The target is an acyl carrier protein from Micromonospora: MSATTWPAPFEAILRRYLAAVSTDEDVPAEPLVDLGLDSLRATALLTELEKEFGVDFGDEVLDPALFSSAGHMWTVVQGLMGDSSSRAPQ

The starting binder is an antibody Fv: VH: QVQLVQSGAEVKKPGSSVKVSCKASGYTSKRVITSWVRQAPGQGLEYLGYIFPLIGIINYNDKFKGRVTITADKSTSTAYMELSSLRSEDTAVYYCARFDLSLTEPSFDVWGQGTMVTVSS VL: DVVMTQSPLSLPVTLGQPASISCRSSQSLLDVNGNNILYWFQQRPGQSPRRLIYKASNLASGVPDRFSGSGSGTDFTLKISRVEAEDVGVYYCMQHEHNPLTFGQGTKLEIK

Backbone model:
């Protein structure tokens, strides 16, 4: 189990794409498609996360498991932020 | 640089099936949706469905429910569309089109050359 | 399904004159970020469709600047400021905000 919470910027981005999650509830640990993630918008979500956290989702992390839960997605983002060979700007 | 090359024209009998291939040549990313669109002679464009292999999602136009099957083979960079129980009104040019999500402004940027499918007895 | 209605369906135009094509959707095409998920395609005779305009108003690479797109929500317009012979073909709007993807009926542009 990764961290039990994720930072506010991650949640703010994520919730824009999870239509089935009401404002007053915690994001459930369900697959993101079951929380209202539109398949057409899935890549917009990834693009926003890349910009926000300065990461690049490479081929090895791009698979269906990436969308299996918010916690798993955050774990992947967090791991990419720790990669010294990543797309760090400047 | 990227081209979508489709399989050749087909003549089919009513009640049979057709499977059209769409091979991406050149470099392509995993962030690609492959969509299928058809055009009957003298008619407009009609969406059939798409596949997004990255997340394992396939979407079908409900008008073709049960008759369209869309698949992909990642190892050959090839997508397939199969239409079953063919009727004369399925006579059309079938296009594949790529929606490349790795672009700054994703859109349908590449179309295949089209595959003519003629259904006649 | 979101219905896309184009007007006119047939558009004879004199060379060098402007042309305007309307596209109306039965539902709003604004996404969660305020973008209009509306595209314009050109299909020249005997060719595959090609992208002209993405996200309602953005000119695709390689498309002449005499083409422009405008509109928001449910009403959209494609304009050609000066029609040239190479502009003959059928123009389609398409929405990608709602599943399934839907196209307008097409507008056939001809030189009269």
């Amino acid at each position: 189990m990764s961290a039990t919470t994720w930072p506010a910027p991650f949640e703010a981005i994520l919730r824009r794409y999870l239509a089935a999650v009401s404002t007053d509830e915690d994001v459930p640990a369900e697959p993101l498609v079951d929380l209202g993630l539109d398949s057409l918008r899935a890549t917009a979500l990834l693009t926003e996360l890349e910009k926000e956290f300065g990461v690049d989702f490479g081929d090895e992390v791009l698979d269906p498991a990436l969308f299996s839960s918010a916690g798993h997605m955050w774990t992947v983002v967090q791991g990419l932020m720790g990669d010294s060979s990543s797309r760090a700007p400047q | 640089q990227v081209q979508l090359v489709q399989s050749g024209a087909e003549v089919k009998k009513p009640g049979s099936s057709v499977k059209v291939s769409c091979k991406a040549s050149g470099y392509t990313s995993k962030r690609v949706i492959t969509s299928w669109v058809r055009q009957a002679p003298g008619q407009g464009l009609e969406y059939l469905g798409y596949i997004f292999p990255l997340i394992g999602i396939i979407n079908y136009n409900d008008k073709f429910k049960g008759r369209v099957t869309i698949t992909a083979d990642k190892s050959t960079s090839t997508a397939y569309m199969e239409l079953s129980s063919l009727r004369s009104e399925d006579t059309a040019v079938y296009y594949c089109a790529r929606f490349d999500l790795s672009l700054t402004e994703p859109s349908f940027d590449v179309w295949g050359q089209g595959t003519m499918v003629t259904v006649s007895s | 399904d979101v219905v896309m209605t184009q007007s006119p369906l047939s558009l004879p135009v004199t060379l060098g004159q402007p042309a305007s094509i309307s596209c109306r959707s039965s539902q709003s095409l604004l996404d969660v970020n305020g973008n209009n998920i509306l595209y314009w395609f050109q299909q020249r005779p005997g060719q595959s469709p090609r992208r002209l305009i993405y996200k309602a108003s953005n000119l695709a690479s390689g498309v002449p600047d005499r083409f422009s797109g405008s509109g928001s929500g449910t009403d959209f317009t494609l304009k050609i400021s000066r029609v040239e012979a190479e502009d003959v073909g059928v123009y389609y709007c398409m929405q990608h905000e709602h599943n399934p993807l839907t196209f307008g009926q097409g507008t056939k542009l001809e030189i009269k």

Binder residues carry the prefix VH or VL, and each chain is numbered sequentially rather than by an antibody scheme. All structures and binding effects described here come from computation, not measurement.

The site is largely helical. VH meets target S39, L40, A42 and T43, the acidic E50 and D59, and the nonpolar V33, L62 and F67. VL reaches target Y17, L40 and R41. Each round mutates the parent sequence, meaning the best design so far, and is judged against it.

In round 1, VH R31→P is predicted to be detrimental to binding. This CDR-H1 arginine rests against target T43 and forms a salt bridge with target E50. Proline has neither the charge nor the reach to do the same, and it restricts the loop backbone. Any of these could matter, but the variant cannot be placed reliably on the target, and it is discarded.

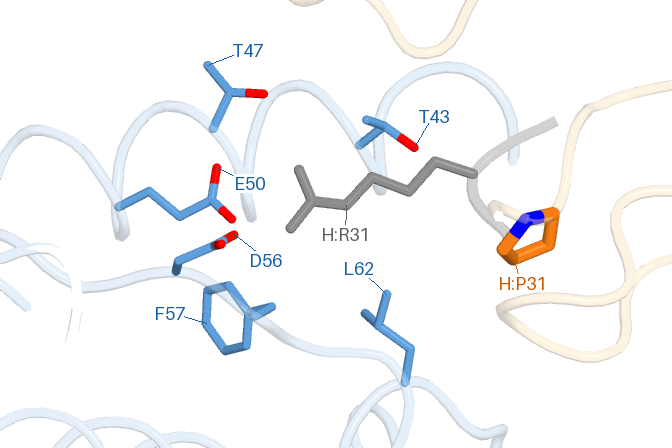
VH R31→P is overlaid on the parent's pose near target T43, T47 and E50, with the old side chain gray, the new one orange and target residues blue. Dashes in these pictures mark polar contacts in a single prediction; a bond that most other predictions lack is treated as absent in the text.

If VH Y50→R is introduced in round 2, binding is expected to stay about the same. The CDR-H2 tyrosine hydrogen-bonds to target S39 and lies against target L40. Arginine keeps both contacts and adds a salt bridge to target D38, while neighbouring contacts shift. The cost of stripping water from the charges may cancel the value of the new pair. Tyrosine stays.

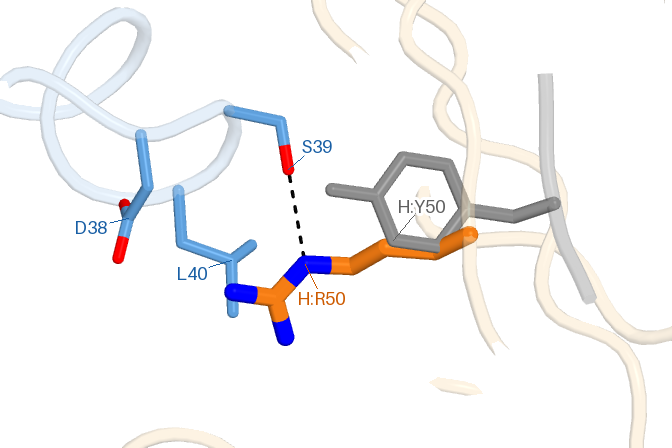
VH Y50→R is shown with target D38, S39 and L40.

In round 3, the VH L101→T form is predicted to perform on a par with the parent sequence. The CDR-H3 leucine packs against target T43, and threonine does so too while adding a hydrogen bond to it. An interface hydrogen bond often just replaces one to water, which could explain the tie. Leucine is retained.

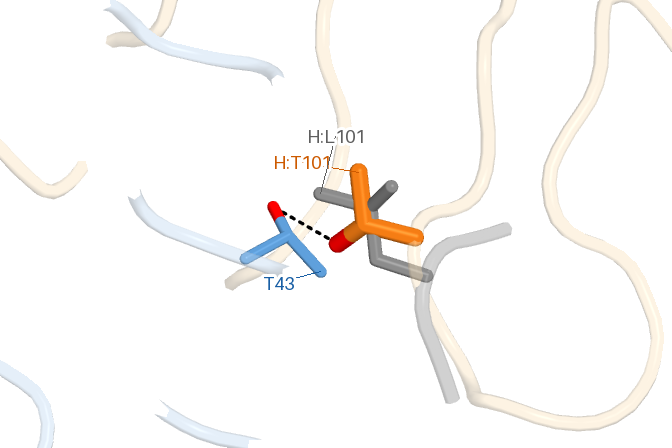
VH L101→T is shown beside target T43.

Applied to the parent sequence in round 4, VH R31→I + VH I55→V + VH L101→S disfavors predicted binding. The original residues supply the salt bridge to target E50 and packing against target S39, A42, T43 and F67. The mutations remove a charge and shorten all three side chains, but no dependable bound structure emerges, and the blame cannot be divided among them. None is kept.

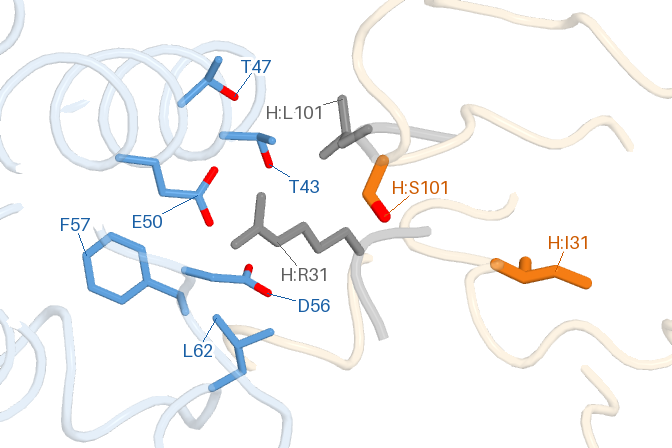
VH R31→I + VH L101→S is overlaid on the parent's pose near target T43, E50 and L62.

Swap in VH P106→K in round 5, and the design ends up a stronger predicted binder. Neither residue at this CDR-H3 position touches the target consistently, so direct contact does not explain the gain. Elsewhere, VH Y50 and VH L101 now pack against target S39, and VH I55 against target D38. Removing proline may let the loop settle differently. VH K106 joins the parent sequence.

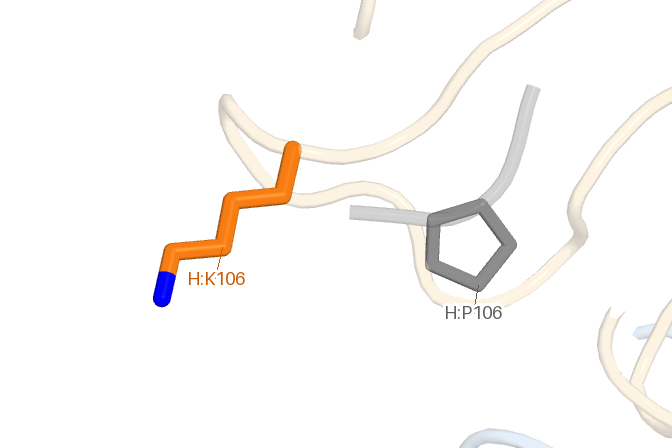
VH P106→K is shown with the old binder overlaid on the new pose and no target residue close enough to draw.

Round 6 tests VH R31→L, and the result is a far weaker predicted binder than the parent sequence. Arginine here contacts target T43 and L46 as well as pairing with target E50. Leucine offers nonpolar surface but no charge, and its bound position is uncertain. Together with the proline result, this suggests that the long, positive side chain matters. Arginine stays.

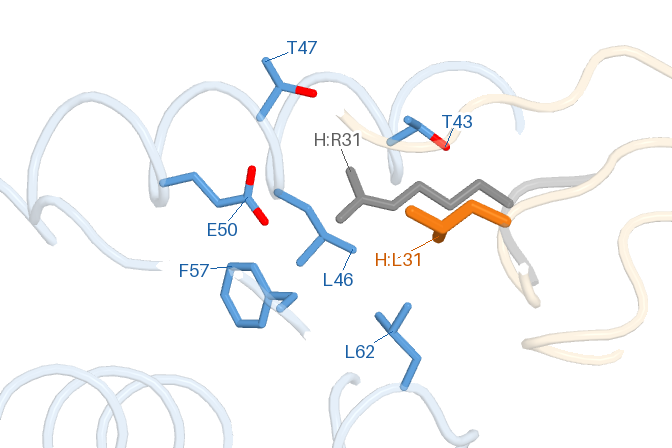
VH R31→L is shown near target T43, L46 and E50.

In round 7, VL N33→S is predicted to be neutral for binding. Asparagine in CDR-L1 hydrogen-bonds to target Y17, and serine preserves that bond, so either small polar side chain seems adequate. The parent sequence is unchanged.

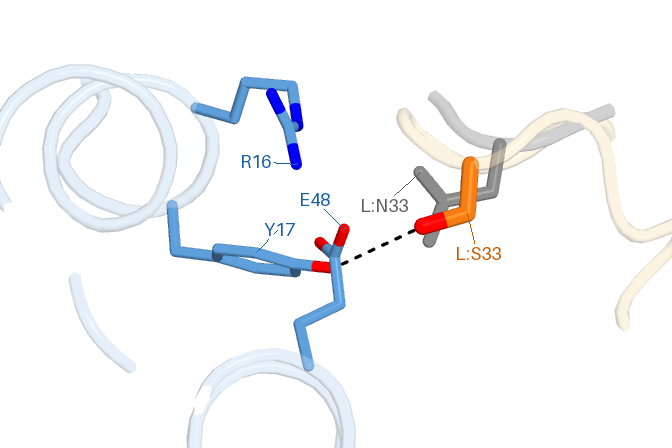
VL N33→S is shown with target R16, Y17 and E48.

If VH F52→S is introduced in round 8, binding is expected to weaken. The CDR-H2 phenylalanine presses against target S39, which serine only grazes. Some contacts appear elsewhere, but VH R31, VH L54 and VH I55 lose their packing with target L46, D63 and D38, respectively. The ring probably fills space and supports the surrounding loops, and it is retained.

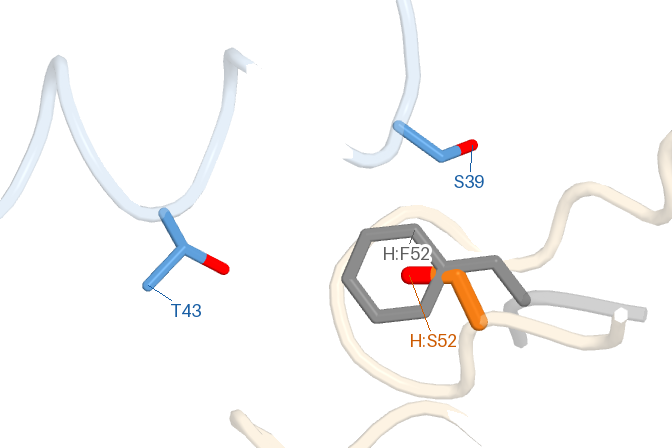
VH F52→S is shown with target S39 and T43.

In round 9, the VL E97→Q form is computed to bind about as well as the parent sequence. The CDR-L3 glutamate forms a salt bridge with target R41, whereas glutamine makes no lasting contact. The bridge may be worth little, or new packing of VH I57 against target D38 and S39 may compensate. Glutamate stays.

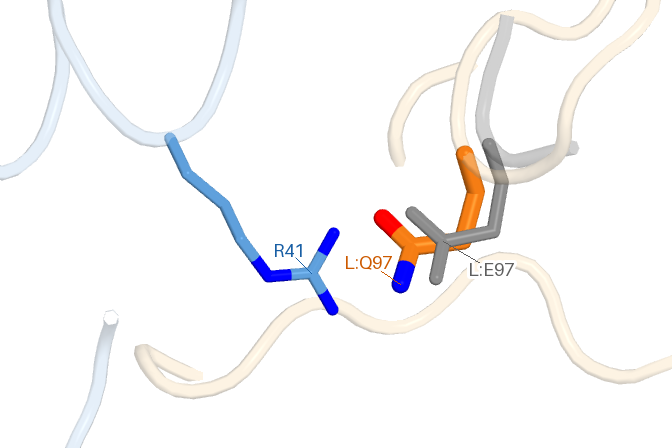
VL E97→Q is shown beside target R41.

Applied in round 10, VH I33→E favors predicted binding. The CDR-H1 isoleucine only brushes target S39, while glutamate hydrogen-bonds to it, and VH I57 gains contact with target D38. A carboxylate is a good acceptor for serine, so the benefit plausibly comes from turning a marginal contact into a specific one. VH E33 is carried forward.

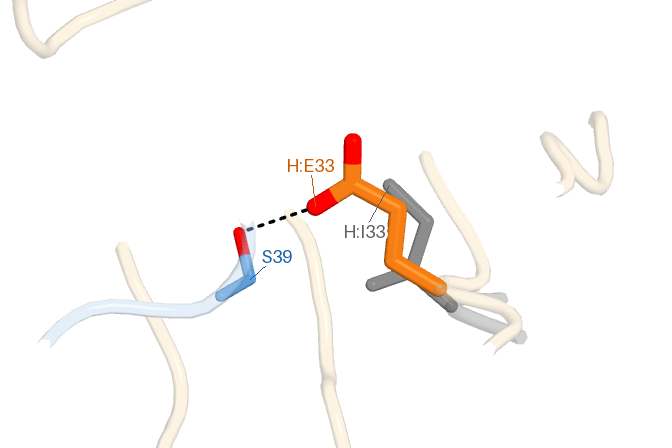
VH I33→E is shown beside target S39.

Swap in VH S29→K + VH I55→M + VL V32→I in round 11, and predicted binding strengthens. VH position 29 has no stable target contact before or after, and VL position 32 lies against target R16 and Y17 in both forms. VH M55 keeps contact with target V33, A42 and F67 but exchanges the charged D38 for the nonpolar L37. Flexible methionine may suit this hydrophobic patch, though the round cannot credit any single mutation. VL N33 also gains a hydrogen bond to target R16, and VH E33 now packs against target S39. All three mutations enter the parent sequence.

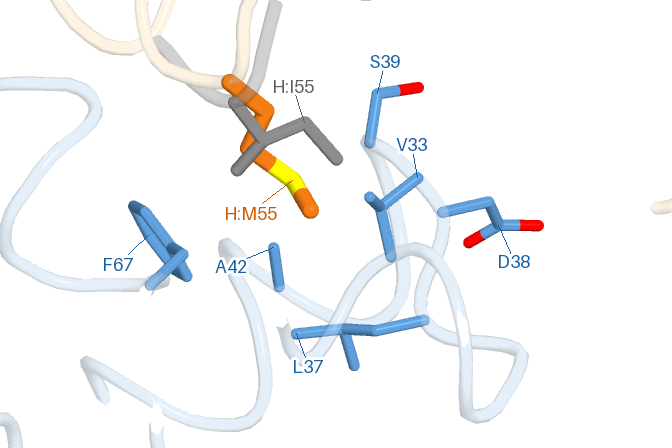
VH I55→M is shown among target V33, L37, A42 and F67.

Round 12 tries VH M55→V, giving a weaker predicted binder than the parent sequence. Valine still touches target F67 but loses V33, L37 and A42, and VH E33 no longer packs against target S39. Valine appears too short to span the patch. Methionine stays, although this comparison does not establish that it beats the original isoleucine.

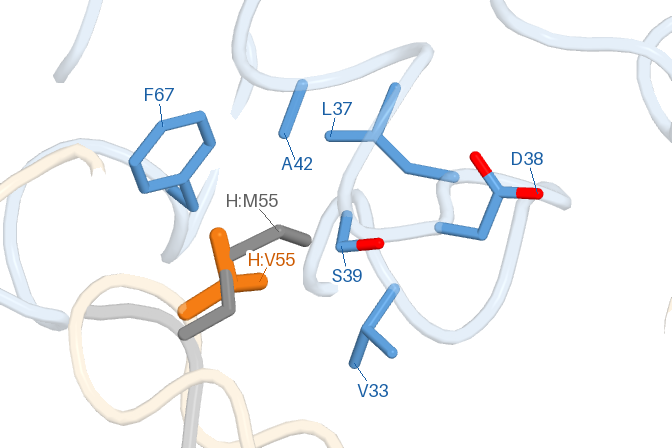
VH M55→V is shown among target V33, L37, A42 and F67.

In round 13, VH Y27→H is expected to be neutral for binding. The CDR-H1 tyrosine only skims target D59, and histidine has no persistent contact, so there seems to be little to lose at this edge. The mutation is not kept.

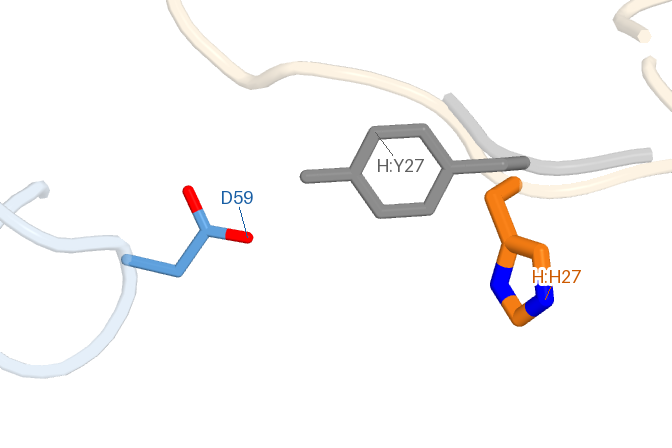
VH Y27→H is shown near target D59.

If VL I32→M + VL N33→W + VL E97→W is introduced in round 14, binding is predicted to weaken. VL M32 keeps the packing against target R16 and Y17. VL W33 still hydrogen-bonds to target Y17, but trades its bond to target R16 for packing against R16 and E48. VL W97 rests on target L40 and R41, keeping the backbone hydrogen bond to R41 but losing the salt bridge. Bulky rings may suit this charged surface poorly, though the mutations cannot be separated. Round 9 suggests that the lost bridge alone is not the cause. The set is dropped.

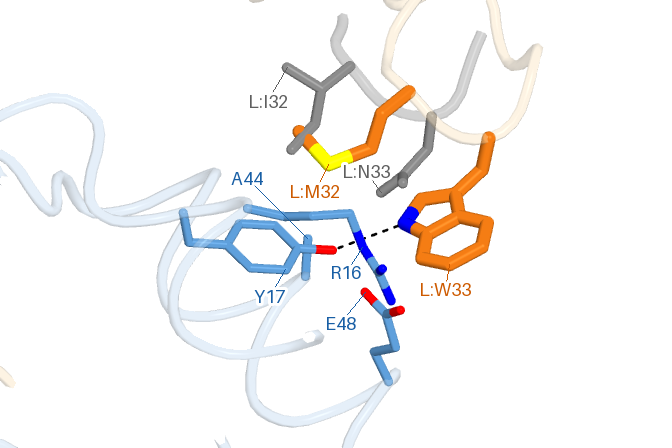
VL I32→M + VL N33→W is shown with target R16, Y17, A44 and E48.

In round 15, the VH K30→V form is predicted to perform worse than the parent sequence. The CDR-H1 lysine lies along target D59 and L62 and hydrogen-bonds to their backbone. Valine preserves the packing, but its side chain cannot donate hydrogen bonds, which probably accounts for the decline. Lysine stays.

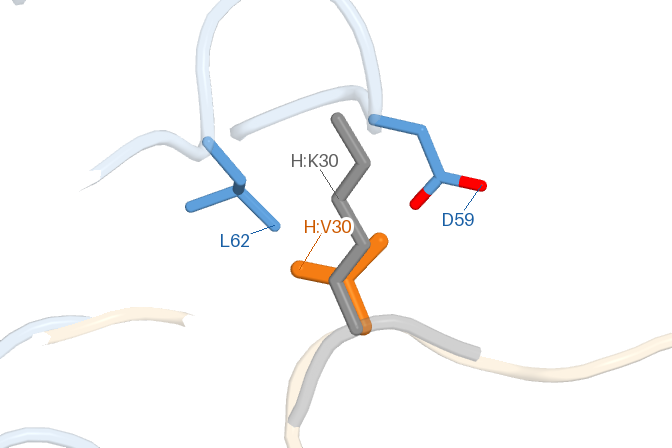
VH K30→V is shown with target D59 and L62.

The best design is the one from round 11, carrying VH S29→K + VH I33→E + VH I55→M + VH P106→K + VL V32→I. It is predicted to bind far better than the start, with a confidently modelled interface: VH: QVQLVQSGAEVKKPGSSVKVSCKASGYTKKRVETSWVRQAPGQGLEYLGYIFPLMGIINYNDKFKGRVTITADKSTSTAYMELSSLRSEDTAVYYCARFDLSLTEKSFDVWGQGTMVTVSS VL: DVVMTQSPLSLPVTLGQPASISCRSSQSLLDINGNNILYWFQQRPGQSPRRLIYKASNLASGVPDRFSGSGSGTDFTLKISRVEAEDVGVYYCMQHEHNPLTFGQGTKLEIK

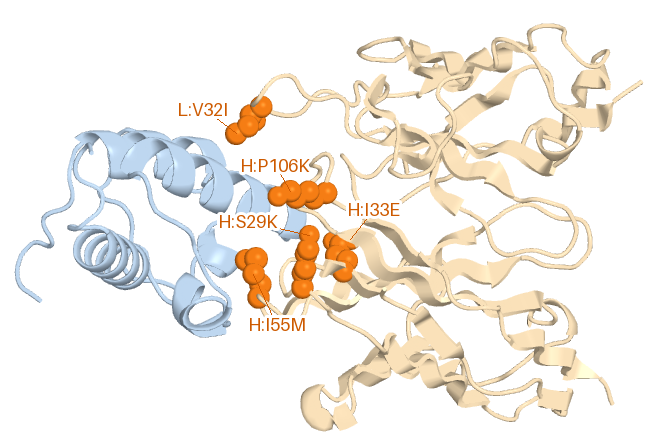
The final complex is shown with the target pale blue, the binder pale orange and the side chains that differ from the start as orange spheres.

For this target, the predictions favor long, positive side chains in CDR-H1: VH K30 for the backbone of target D59 and L62, and VH R31 for target E50. Around target S39 they favor a hydrogen-bond acceptor, VH E33, alongside the aromatic bulk of VH F52. The patch of target V33, L37, A42 and F67 appears to want a nonpolar side chain with reach, such as VH M55. Lysine is preferred to proline at VH position 106, apparently for indirect reasons.

The predictions tolerate VH R50, VH T101, VH H27, VL S33 and VL Q97 individually, so an extra hydrogen bond or salt bridge is no guarantee of a gain. They argue against nonpolar replacements at VH positions 30 and 31, small side chains at VH positions 52 and 55, and loading VL with several bulky hydrophobic residues opposite target R16 and R41.